# Nanobody replacements against a Bacteroidota MepB family protein

The most distinctive residue at this site on the target, a MepB family protein from Bacteroidota, is a helical glutamine where the nanobody's CDR2 and CDR3 loops meet. Every structure and outcome here reflects a computational prediction of the interface, and none is a lab measurement.

Target sequence: MTYEINQLQVSVFSKLELPISNVHPDLECQEYFGHNFQLNQYHIKSRKSKITPKKIGQFVTLWKRNPGTKETEPFSYLDYFDFYIIISESEHQSGFFFFPKSILIQKQILTSPSKEGKRGFRVYPNWDIPQNKQAQKTQDWQKQFFIDFSDDHFLTKFEQILNLKD

Starting nanobody: DVQLVESGGGLVQPGGSLRLSCAASGFTISDYAMGWFRQAPGKEREFIGAITGRRGRTFYAVSVKGRFTISRDNSKNTLYLQMNSLRPEDTAVYYCAAGGFSVTSVSDALYWGQGTLVTVSS

The predicted pose of the binder on its target:
């Protein structure tokens, strides 16, 4: 179990008695610490975003390799997973985005029948203060899914998002 | 079109009980994370509890757990807060809020009611 997955286990999953199983690295996404695992009955894709030197926010890639064509492509609405976790850190702050698959479809990050998705995108943890309006709009919807370990109610927020499928 | 209207606030003695209502229109409350917040004089608005999902799972802040109960009536599209064993420190304006997937902070909320005042005093 990697350091990143172990931190989620200790800080969140074990505190909520949610068993983790079938943890496998995603060998095509080692640069972003890609893993797939099960959390109770849910299928999770996870990554760790990168701080980039010239822009506020962090970058993460969300692509797969087509086994037939061998070319890269965005993930799609047909790919099997329930949630996408993006671990984000700075020098003194940490947390993770906990995106339901449905929001990734709605925000056109996953390929849908009507539009090709994205191979990567920027995320804005709560501690980032983007200055332009487009980044602010992106942060506004992403905040709904960001679990900030400094928040008093981060476990409650995680549970609320997890139970959207009830 | 979306509206949240709280009612049921008032003056109550310590140890007493009070029930707040939040009537929602323009959306179906069972599709949202519905929550209660409060703001005491001179303090920031704080999360006190929520009810989410079709099964109605509830969540409570430590300060009110065991004393407050959140419920809803989906047929009336109404959220409730039952407050028991009230203390002077529960004195605040109480707000109903709706969030898309979560409601644990002011920034999570998409919609707010106008608030209803609860005063706990002898």
């Amino acid at each position: 179990m990697t350091y990143e997955i172990n931190q989620l286990q200790v800080s969140v999953f074990s505190k909520l008695e949610l068993p983790i199983s079938n943890v496998h690295p995603d060998l095509e996404c080692q640069e972003y610490f890609g893993h797939n695992f099960q959390l109770n009955q849910y299928h999770i894709k996870s990554r760790k975003s990168k701080i980039t030197p010239k822009k506020i926010g962090q970058f993460v890639t969300l692509w797969k390799r087509n086994p037939g064509t061998k070319e890269t492509e965005p993930f799609s609405y047909l790919d099997y997973f329930d949630f996408y976790i993006i671990i984000s850190e700075s020098e003194h702050q940490s947390g993770f985005f906990f995106f339901p698959k449905s929001i990734l479809i709605q925000k056109q990050i996953l390929t849908s029948p009507s539009k090709e998705g994205k191979r990567g995108f920027r995320v804005y943890p709560n501690w980032d203060i983007p200055q332009n309006k487009q980044a602010q709009k992106t942060q506004d919807w992403q905040k709904q899914f960001f679990i900030d370990f400094s928040d008093d109610h981060f476990l409650t927020k995680f549970e609320q998002i997890l139970n959207l499928k009830d | 079109d979306v509206q949240l209207v709280e009612s049921g606030g008032g003056l109550v003695q310590p140890g007493g009980s009070l029930r707040l209502s939040c009537a929602a229109s323009g959306f179906t409350i069972s599709d949202y994370a519905m929550g209660w917040f409060r703001q005491a004089p001179g303090k920031e608005r704080e999360f006190i509890g929520a009810i989410t999902g079709r099964r109605g799972r509830t969540f409570y802040a430590v300060s009110v757990k065991g004393r407050f109960t959140i419920s809803r009536d989906n047929s009336k599209n109404t959220l409730y807060l039952q407050m028991n064993s009230l203390r002077p420190e529960d004195t605040a304006v109480y707000y109903c809020a709706a969030g898309g997937f979560s409601v644990t902070s002011v920034s999570d909320a998409l919609y707010w009611g106008q608030g209803t005042l609860v005063t706990v005093s002898s």

Numbering runs sequentially along each chain, without an antibody scheme. The glutamine is target Gln160, which shares its helix with Thr156, Lys157, Glu159, Asn163 and Leu164. Each candidate is made from, and compared with, the best design so far, which I call the baseline.

## F101L and S102D

In CDR3, Phe101 rests against target Pro100, Phe145 and Leu164, while Ser102 hydrogen-bonds to the backbone of target Gln144 and touches Lys157 and Gln160. What this candidate does to predicted binding is reduce it sharply. No reliable pose emerges. Losing the ring or burying a charge could each be responsible.

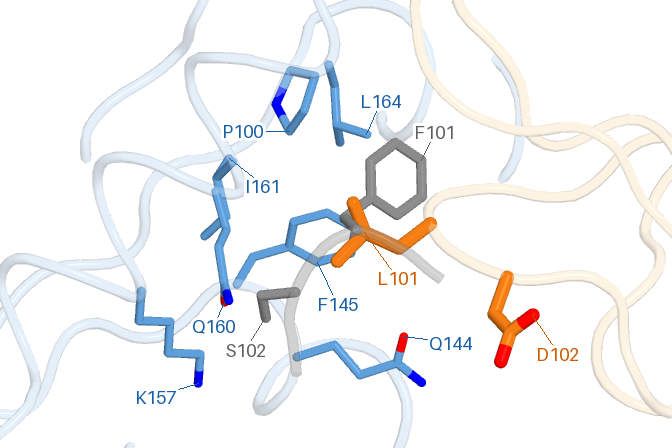
F101L and S102D near target Gln144, Phe145, Lys157 and Leu164, with old side chains gray, new ones orange and target residues blue. Only one of the repeated predictions is pictured each time, with dashes for its possible hydrogen bonds; a bond that most other predictions lack is treated as absent in the text.

## F59N and G100L

Phe59 in CDR2 lies across target Thr156, Glu159 and Gln160, and Gly100 in CDR3 grazes target Gln144. Following these replacements, the complex shows greatly impaired predicted binding. Its arrangement becomes uncertain. Asparagine probably covers less of the helix, and leucine may not fit where glycine does.

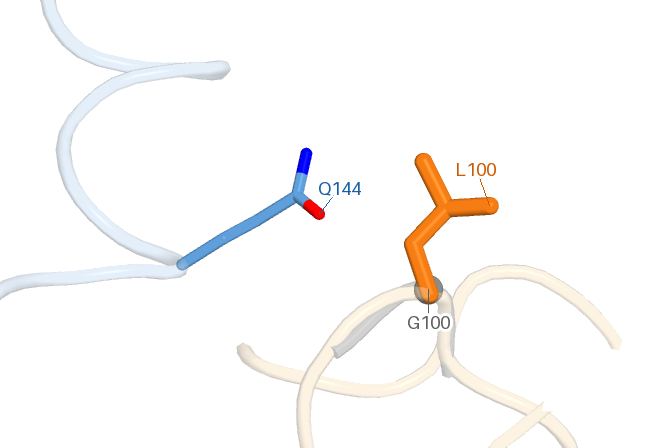
G100L beside target Gln144, with the candidate laid onto the baseline's pose.

## R57L and S102L

Arg57 in CDR2 forms a salt bridge with target Glu159 and a hydrogen bond with Asn163. Binder Ser102 sits among target Gln144, Lys157 and Gln160. This candidate is predicted to bind far more weakly than the baseline, and it cannot be placed reliably. Leucine cannot make arginine's polar contacts and may be too large at 102, but these effects can't be separated.

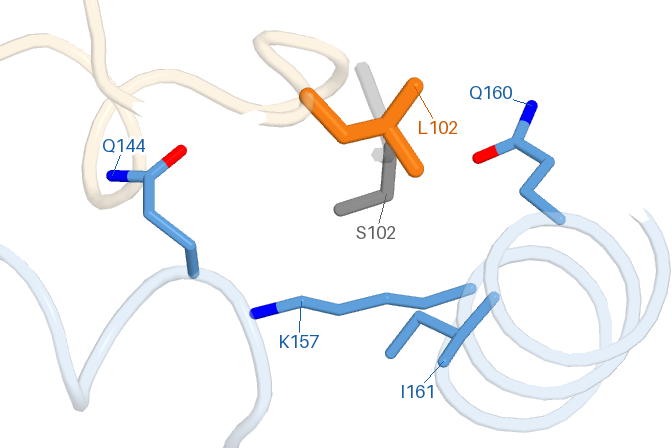
S102L among target Gln144, Lys157, Gln160 and Ile161.

## F59W

Binder Phe59 covers target Thr156, Glu159 and Gln160. Introduced into the baseline, still the starting design, F59W produces a loss in predicted binding. The tryptophan has no dependable placement. Being aromatic seems insufficient here, perhaps because the larger ring system fits poorly against the helix.

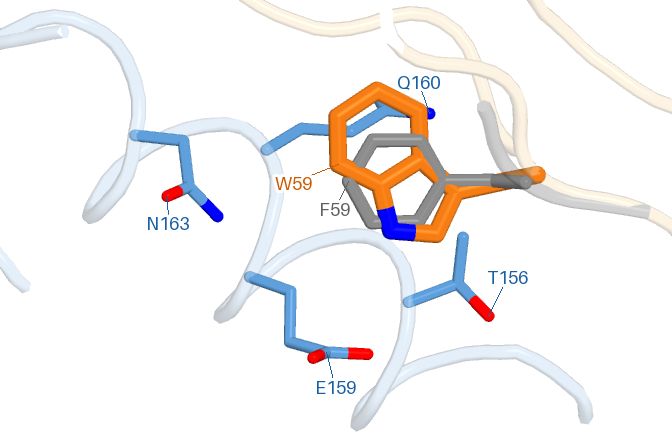
F59W against target Thr156, Glu159, Gln160 and Asn163.

## S102A

This replacement removes the hydroxyl from binder Ser102, the residue that hydrogen-bonds to the target's Gln144 backbone. S102A is worth a look, because it improves predicted binding, and it becomes the baseline.

Ala102 loses the hydrogen bond but still nestles against target Lys157 and Gln160. A hydroxyl must shed water to enter an interface, and this one's bond may not repay that cost.

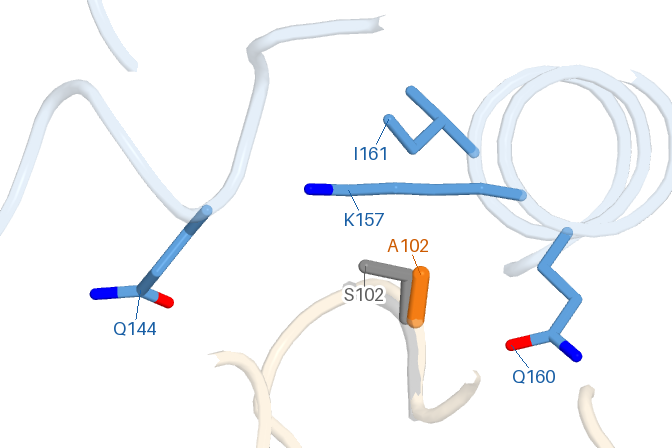
S102A among target Gln144, Lys157, Gln160 and Ile161.

## A33Y and A102L

Ala33 in CDR1 only brushes target Gln160, while binder Ala102 meets Lys157 and Gln160. The consequence of enlarging both is severely weakened predicted binding. No trustworthy pose remains. Crowding around the helix is plausible, though either replacement could cause it.

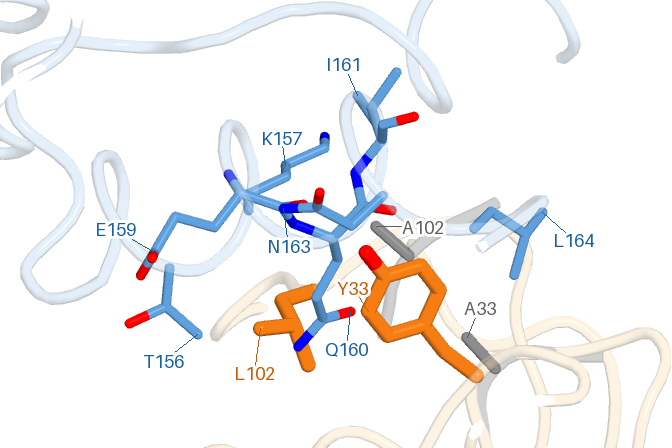
A33Y and A102L laid onto the baseline's pose, near target Lys157, Gln160, Ile161 and Leu164.

## D108I

Asp108 in CDR3 lies against target Lys157 and forms a salt bridge with it. What D108I does to predicted binding is cut it drastically. The binder no longer docks convincingly. Isoleucine cannot pair with lysine's positive charge, so this single replacement suggests that the salt bridge matters.

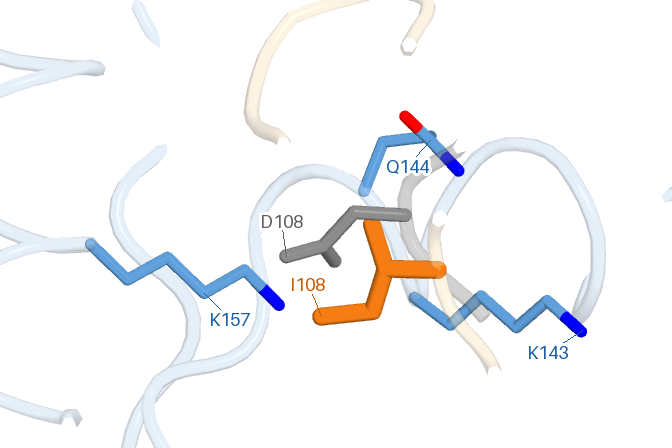
D108I near target Lys143, Gln144 and Lys157.

## R57I and V103Q

Binder Arg57 pairs with target Glu159, and Val103 in CDR3 hydrogen-bonds through its backbone to target Gln160. Following the two replacements, the modelled complex shows much poorer binding. The pose is too uncertain to read contacts from. Position 57 loses its charge and 103 becomes polar, and either might unsettle the interface.

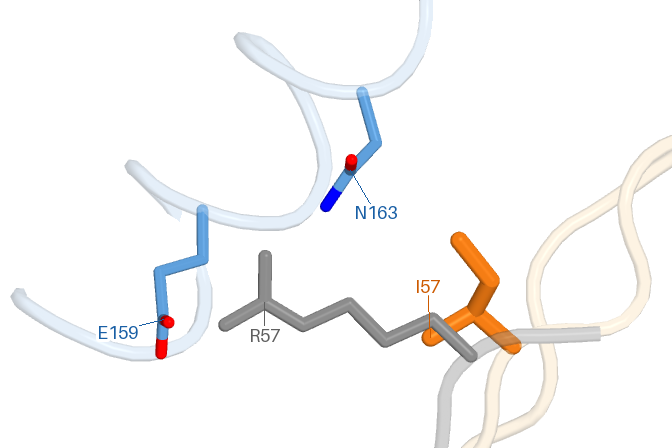
R57I beside target Glu159 and Asn163.

## A33H and A102D

Binder Ala33 is in marginal contact with target Gln160, and Ala102 tucks against Lys157 and Gln160. This candidate is expected to bind much more weakly than the baseline, and it has no settled pose. Histidine may crowd the helix, or aspartate may be costly to bury despite the nearby lysine.

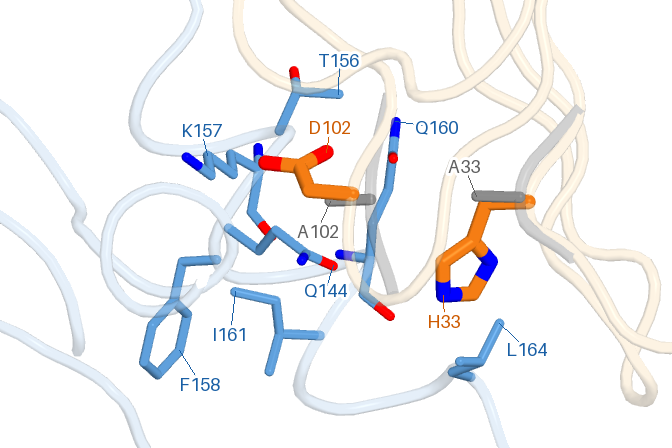
A33H and A102D laid onto the baseline's pose, near target Gln144, Lys157, Gln160 and Leu164.

## Y32I

Tyr32 in CDR1 makes no consistent contact with the target. Introduced into the baseline, Y32I produces a loss in computed binding. Ile32 just reaches target Leu164, which doesn't explain the result. The tyrosine might help support the binding loops.

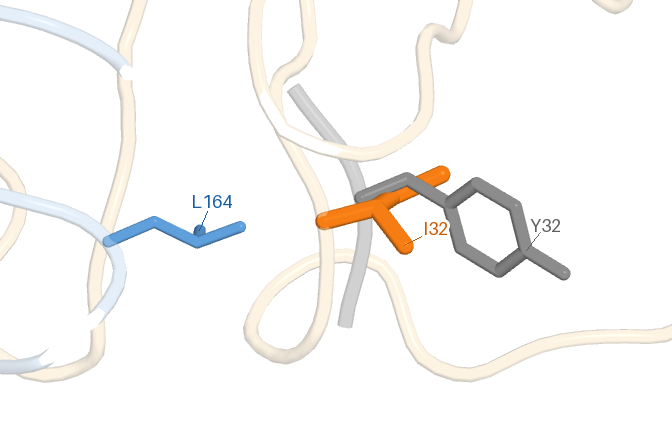
Y32I near target Leu164.

## R57K and V103I

Binder Arg57 makes the salt bridge to target Glu159, and Val103 makes the backbone hydrogen bond to target Gln160. This pair deserves a look, because it greatly improves predicted binding. Both replacements join S102A in the baseline.

Lys57 loses the salt bridge and only skims target Asn163, while binder Ile103 keeps the backbone bond. Elsewhere, binder Phe101 gains contact with target Gln144, and binder Thr104 with target His153. The larger hydrophobic side chain may seat CDR3 better, but this candidate doesn't isolate either replacement.

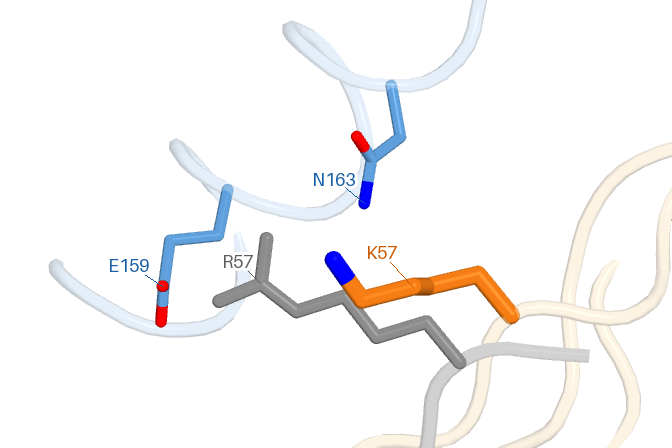
R57K beside target Glu159 and Asn163.

## F59L and F101V

Binder Phe59 covers target Thr156, Glu159 and Gln160. Binder Phe101 now meets Gln144, Phe145, Leu164 and the target's own Ile103. The consequence of replacing both rings is much weaker predicted binding.

Leu59 keeps the same partners, whereas Val101 no longer reaches target Ile103. Smaller side chains can touch the same residues while burying less surface, so both positions may contribute.

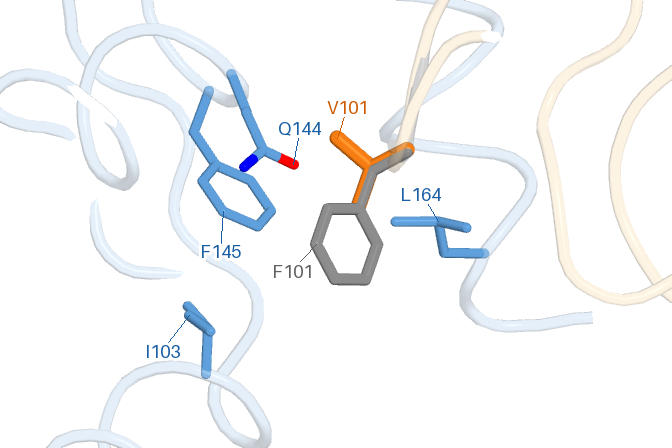
F101V near target Ile103, Gln144, Phe145 and Leu164.

## T52K and A102H

Thr52 in CDR2 leans on target Gln160, and binder Ala102 on Lys157 and Gln160. What this pair does to predicted binding is lower it steeply. No credible pose results. Both new side chains are larger, and there may be little spare room around that glutamine.

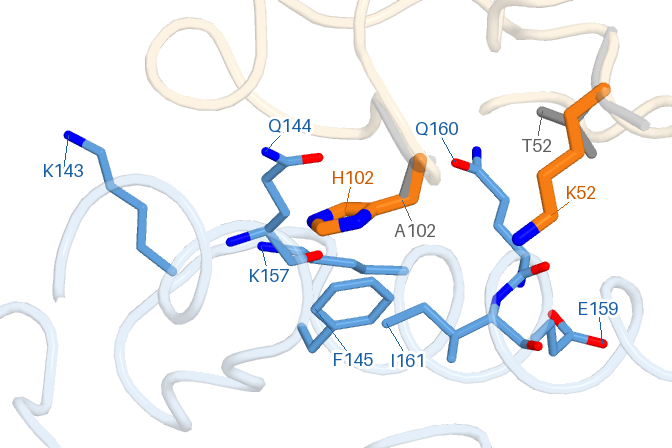
T52K and A102H laid onto the baseline's pose, near target Gln144, Lys157, Glu159 and Gln160.

## F101M and D108Q

Binder Phe101 contacts target Ile103, Gln144, Phe145 and Leu164, and binder Asp108 pairs with target Lys157. Following these replacements, the complex shows heavily impaired predicted binding.

Met101 retains only target Phe145 and Leu164, and Gln108 still touches Lys157 but has no charge for a salt bridge. Either loss, or both, could account for the drop.

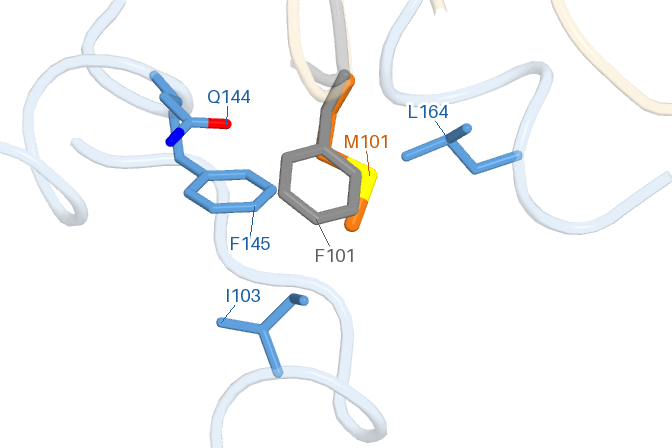
F101M near target Ile103, Gln144, Phe145 and Leu164.

## T104G and D108W

Thr104 in CDR3 fits against target His153, Thr156 and Lys157, and binder Asp108 pairs with that same lysine. This candidate is computed to bind far more weakly than the baseline, with no well-defined pose. Given D108I, removing the acid may be enough, so the threonine's own contribution stays unknown.

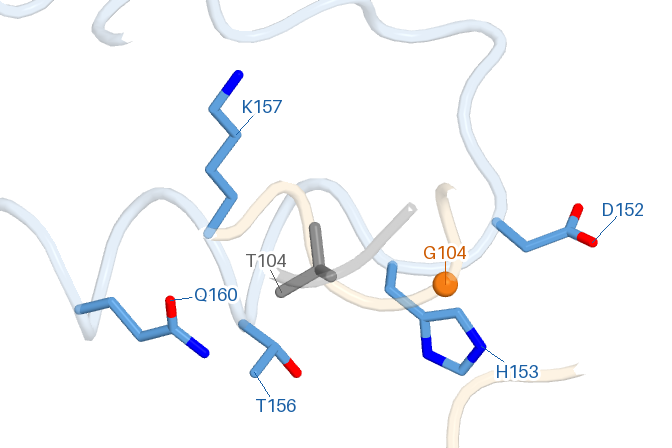
T104G laid onto the baseline's pose, near target His153, Thr156 and Lys157.

## I103T

Binder Ile103 engages target Gln160 through a backbone hydrogen bond. Introduced into the baseline, I103T produces a large loss in predicted binding.

The backbone bond survives, and binder Lys57 even gains a salt bridge with target Glu159, so the contacts don't explain it. My inference is that a hydrophobic side chain here helps shape CDR3, which also fits the candidates containing V103Q and V103I.

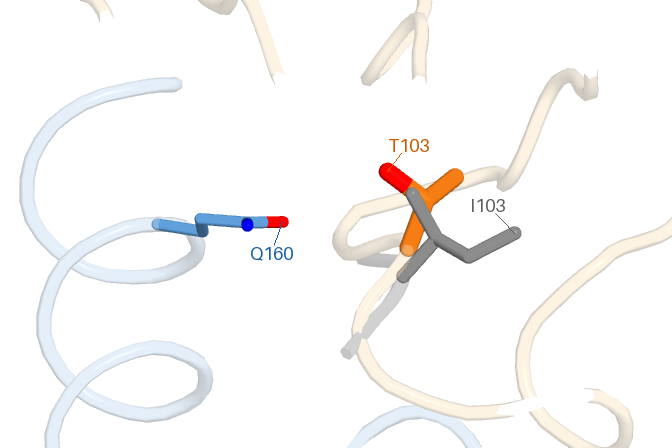
I103T beside target Gln160.

## G99A and F101Y

Gly99 in CDR3 has no regular target contact, while binder Phe101 sits against target Ile103, Gln144, Phe145 and Leu164. This pair merits a look, because it improves predicted binding, and both replacements enter the baseline.

Tyr101 keeps the same partners and Ala99 gains none, so the contacts don't reveal the cause. Alanine may stiffen the loop, or tyrosine's hydroxyl may suit the polar edge of this patch.

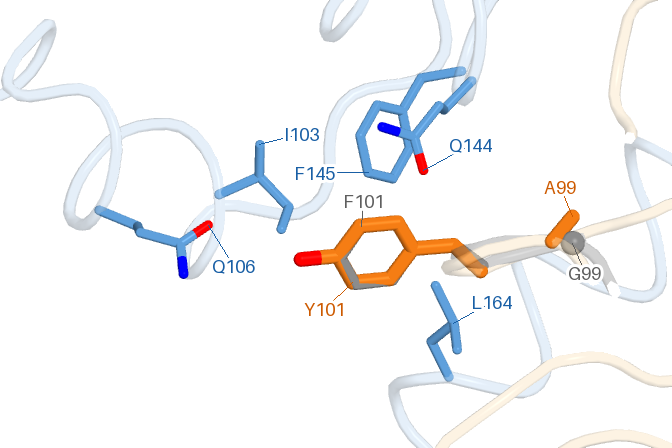
G99A and F101Y with target Ile103, Gln106, Gln144, Phe145 and Leu164.

## K57R

Binder Lys57 now rests against target Asn163. The consequence of restoring arginine is essentially preserved predicted binding, and the baseline keeps lysine.

Arg57 hydrogen-bonds to target Asn163 without evident benefit. The two basic residues look interchangeable here, which hints that V103I drives the earlier paired gain, although the surrounding sequence now differs.

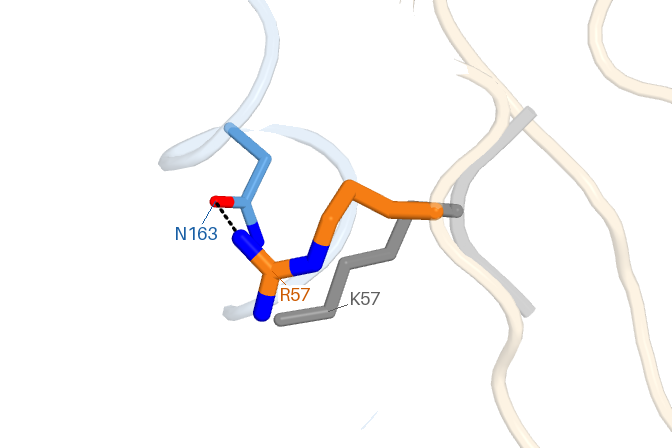
K57R beside target Asn163.

## The design with R57K, G99A, F101Y, S102A and V103I

The best design overall is: DVQLVESGGGLVQPGGSLRLSCAASGFTISDYAMGWFRQAPGKEREFIGAITGRRGKTFYAVSVKGRFTISRDNSKNTLYLQMNSLRPEDTAVYYCAAAGYAITSVSDALYWGQGTLVTVSS

It is predicted to bind far better than the starting nanobody, and its interface is modelled with confidence. Compared with the start, binder Arg55 adds a salt bridge to target Asp166, and binder position 102 also contacts target Ile161. Framework Phe47 still lies against target His153 and Thr156.

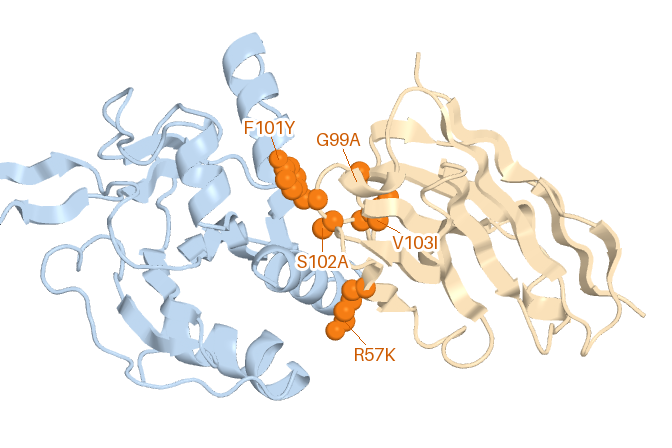
The whole final complex, with the target pale blue, the binder pale orange and the side chains that differ from the start as orange spheres.

## What this target wants from a binder

The predictions favor a close fit around the target's Gln160 helix, supplied largely by CDR3. At binder position 101, they favor an aromatic ring over target Ile103, Gln144, Phe145 and Leu164, with tyrosine alongside Ala99 the best combination tried. Alanine is preferred to serine at binder 102. Binder 103 does best as hydrophobic isoleucine, even though its contact is through the backbone, and 108 as an aspartate facing target Lys157.

Outside CDR3, the predictions favor keeping binder Phe59 against the helix and Tyr32 in CDR1. Position 57 accepts lysine or arginine, and its salt bridge to target Glu159 appears dispensable.

The clearest things to avoid, each tested alone, are tryptophan at 59, isoleucine at 32 or 108, and threonine at 103. The predictions also disfavor bulky or charged residues at 33, 52, 100 and 102, removing the ring at 59 or 101, aliphatic residues at 57, and glycine at 104. Those warnings come only from paired replacements, so treat them as provisional.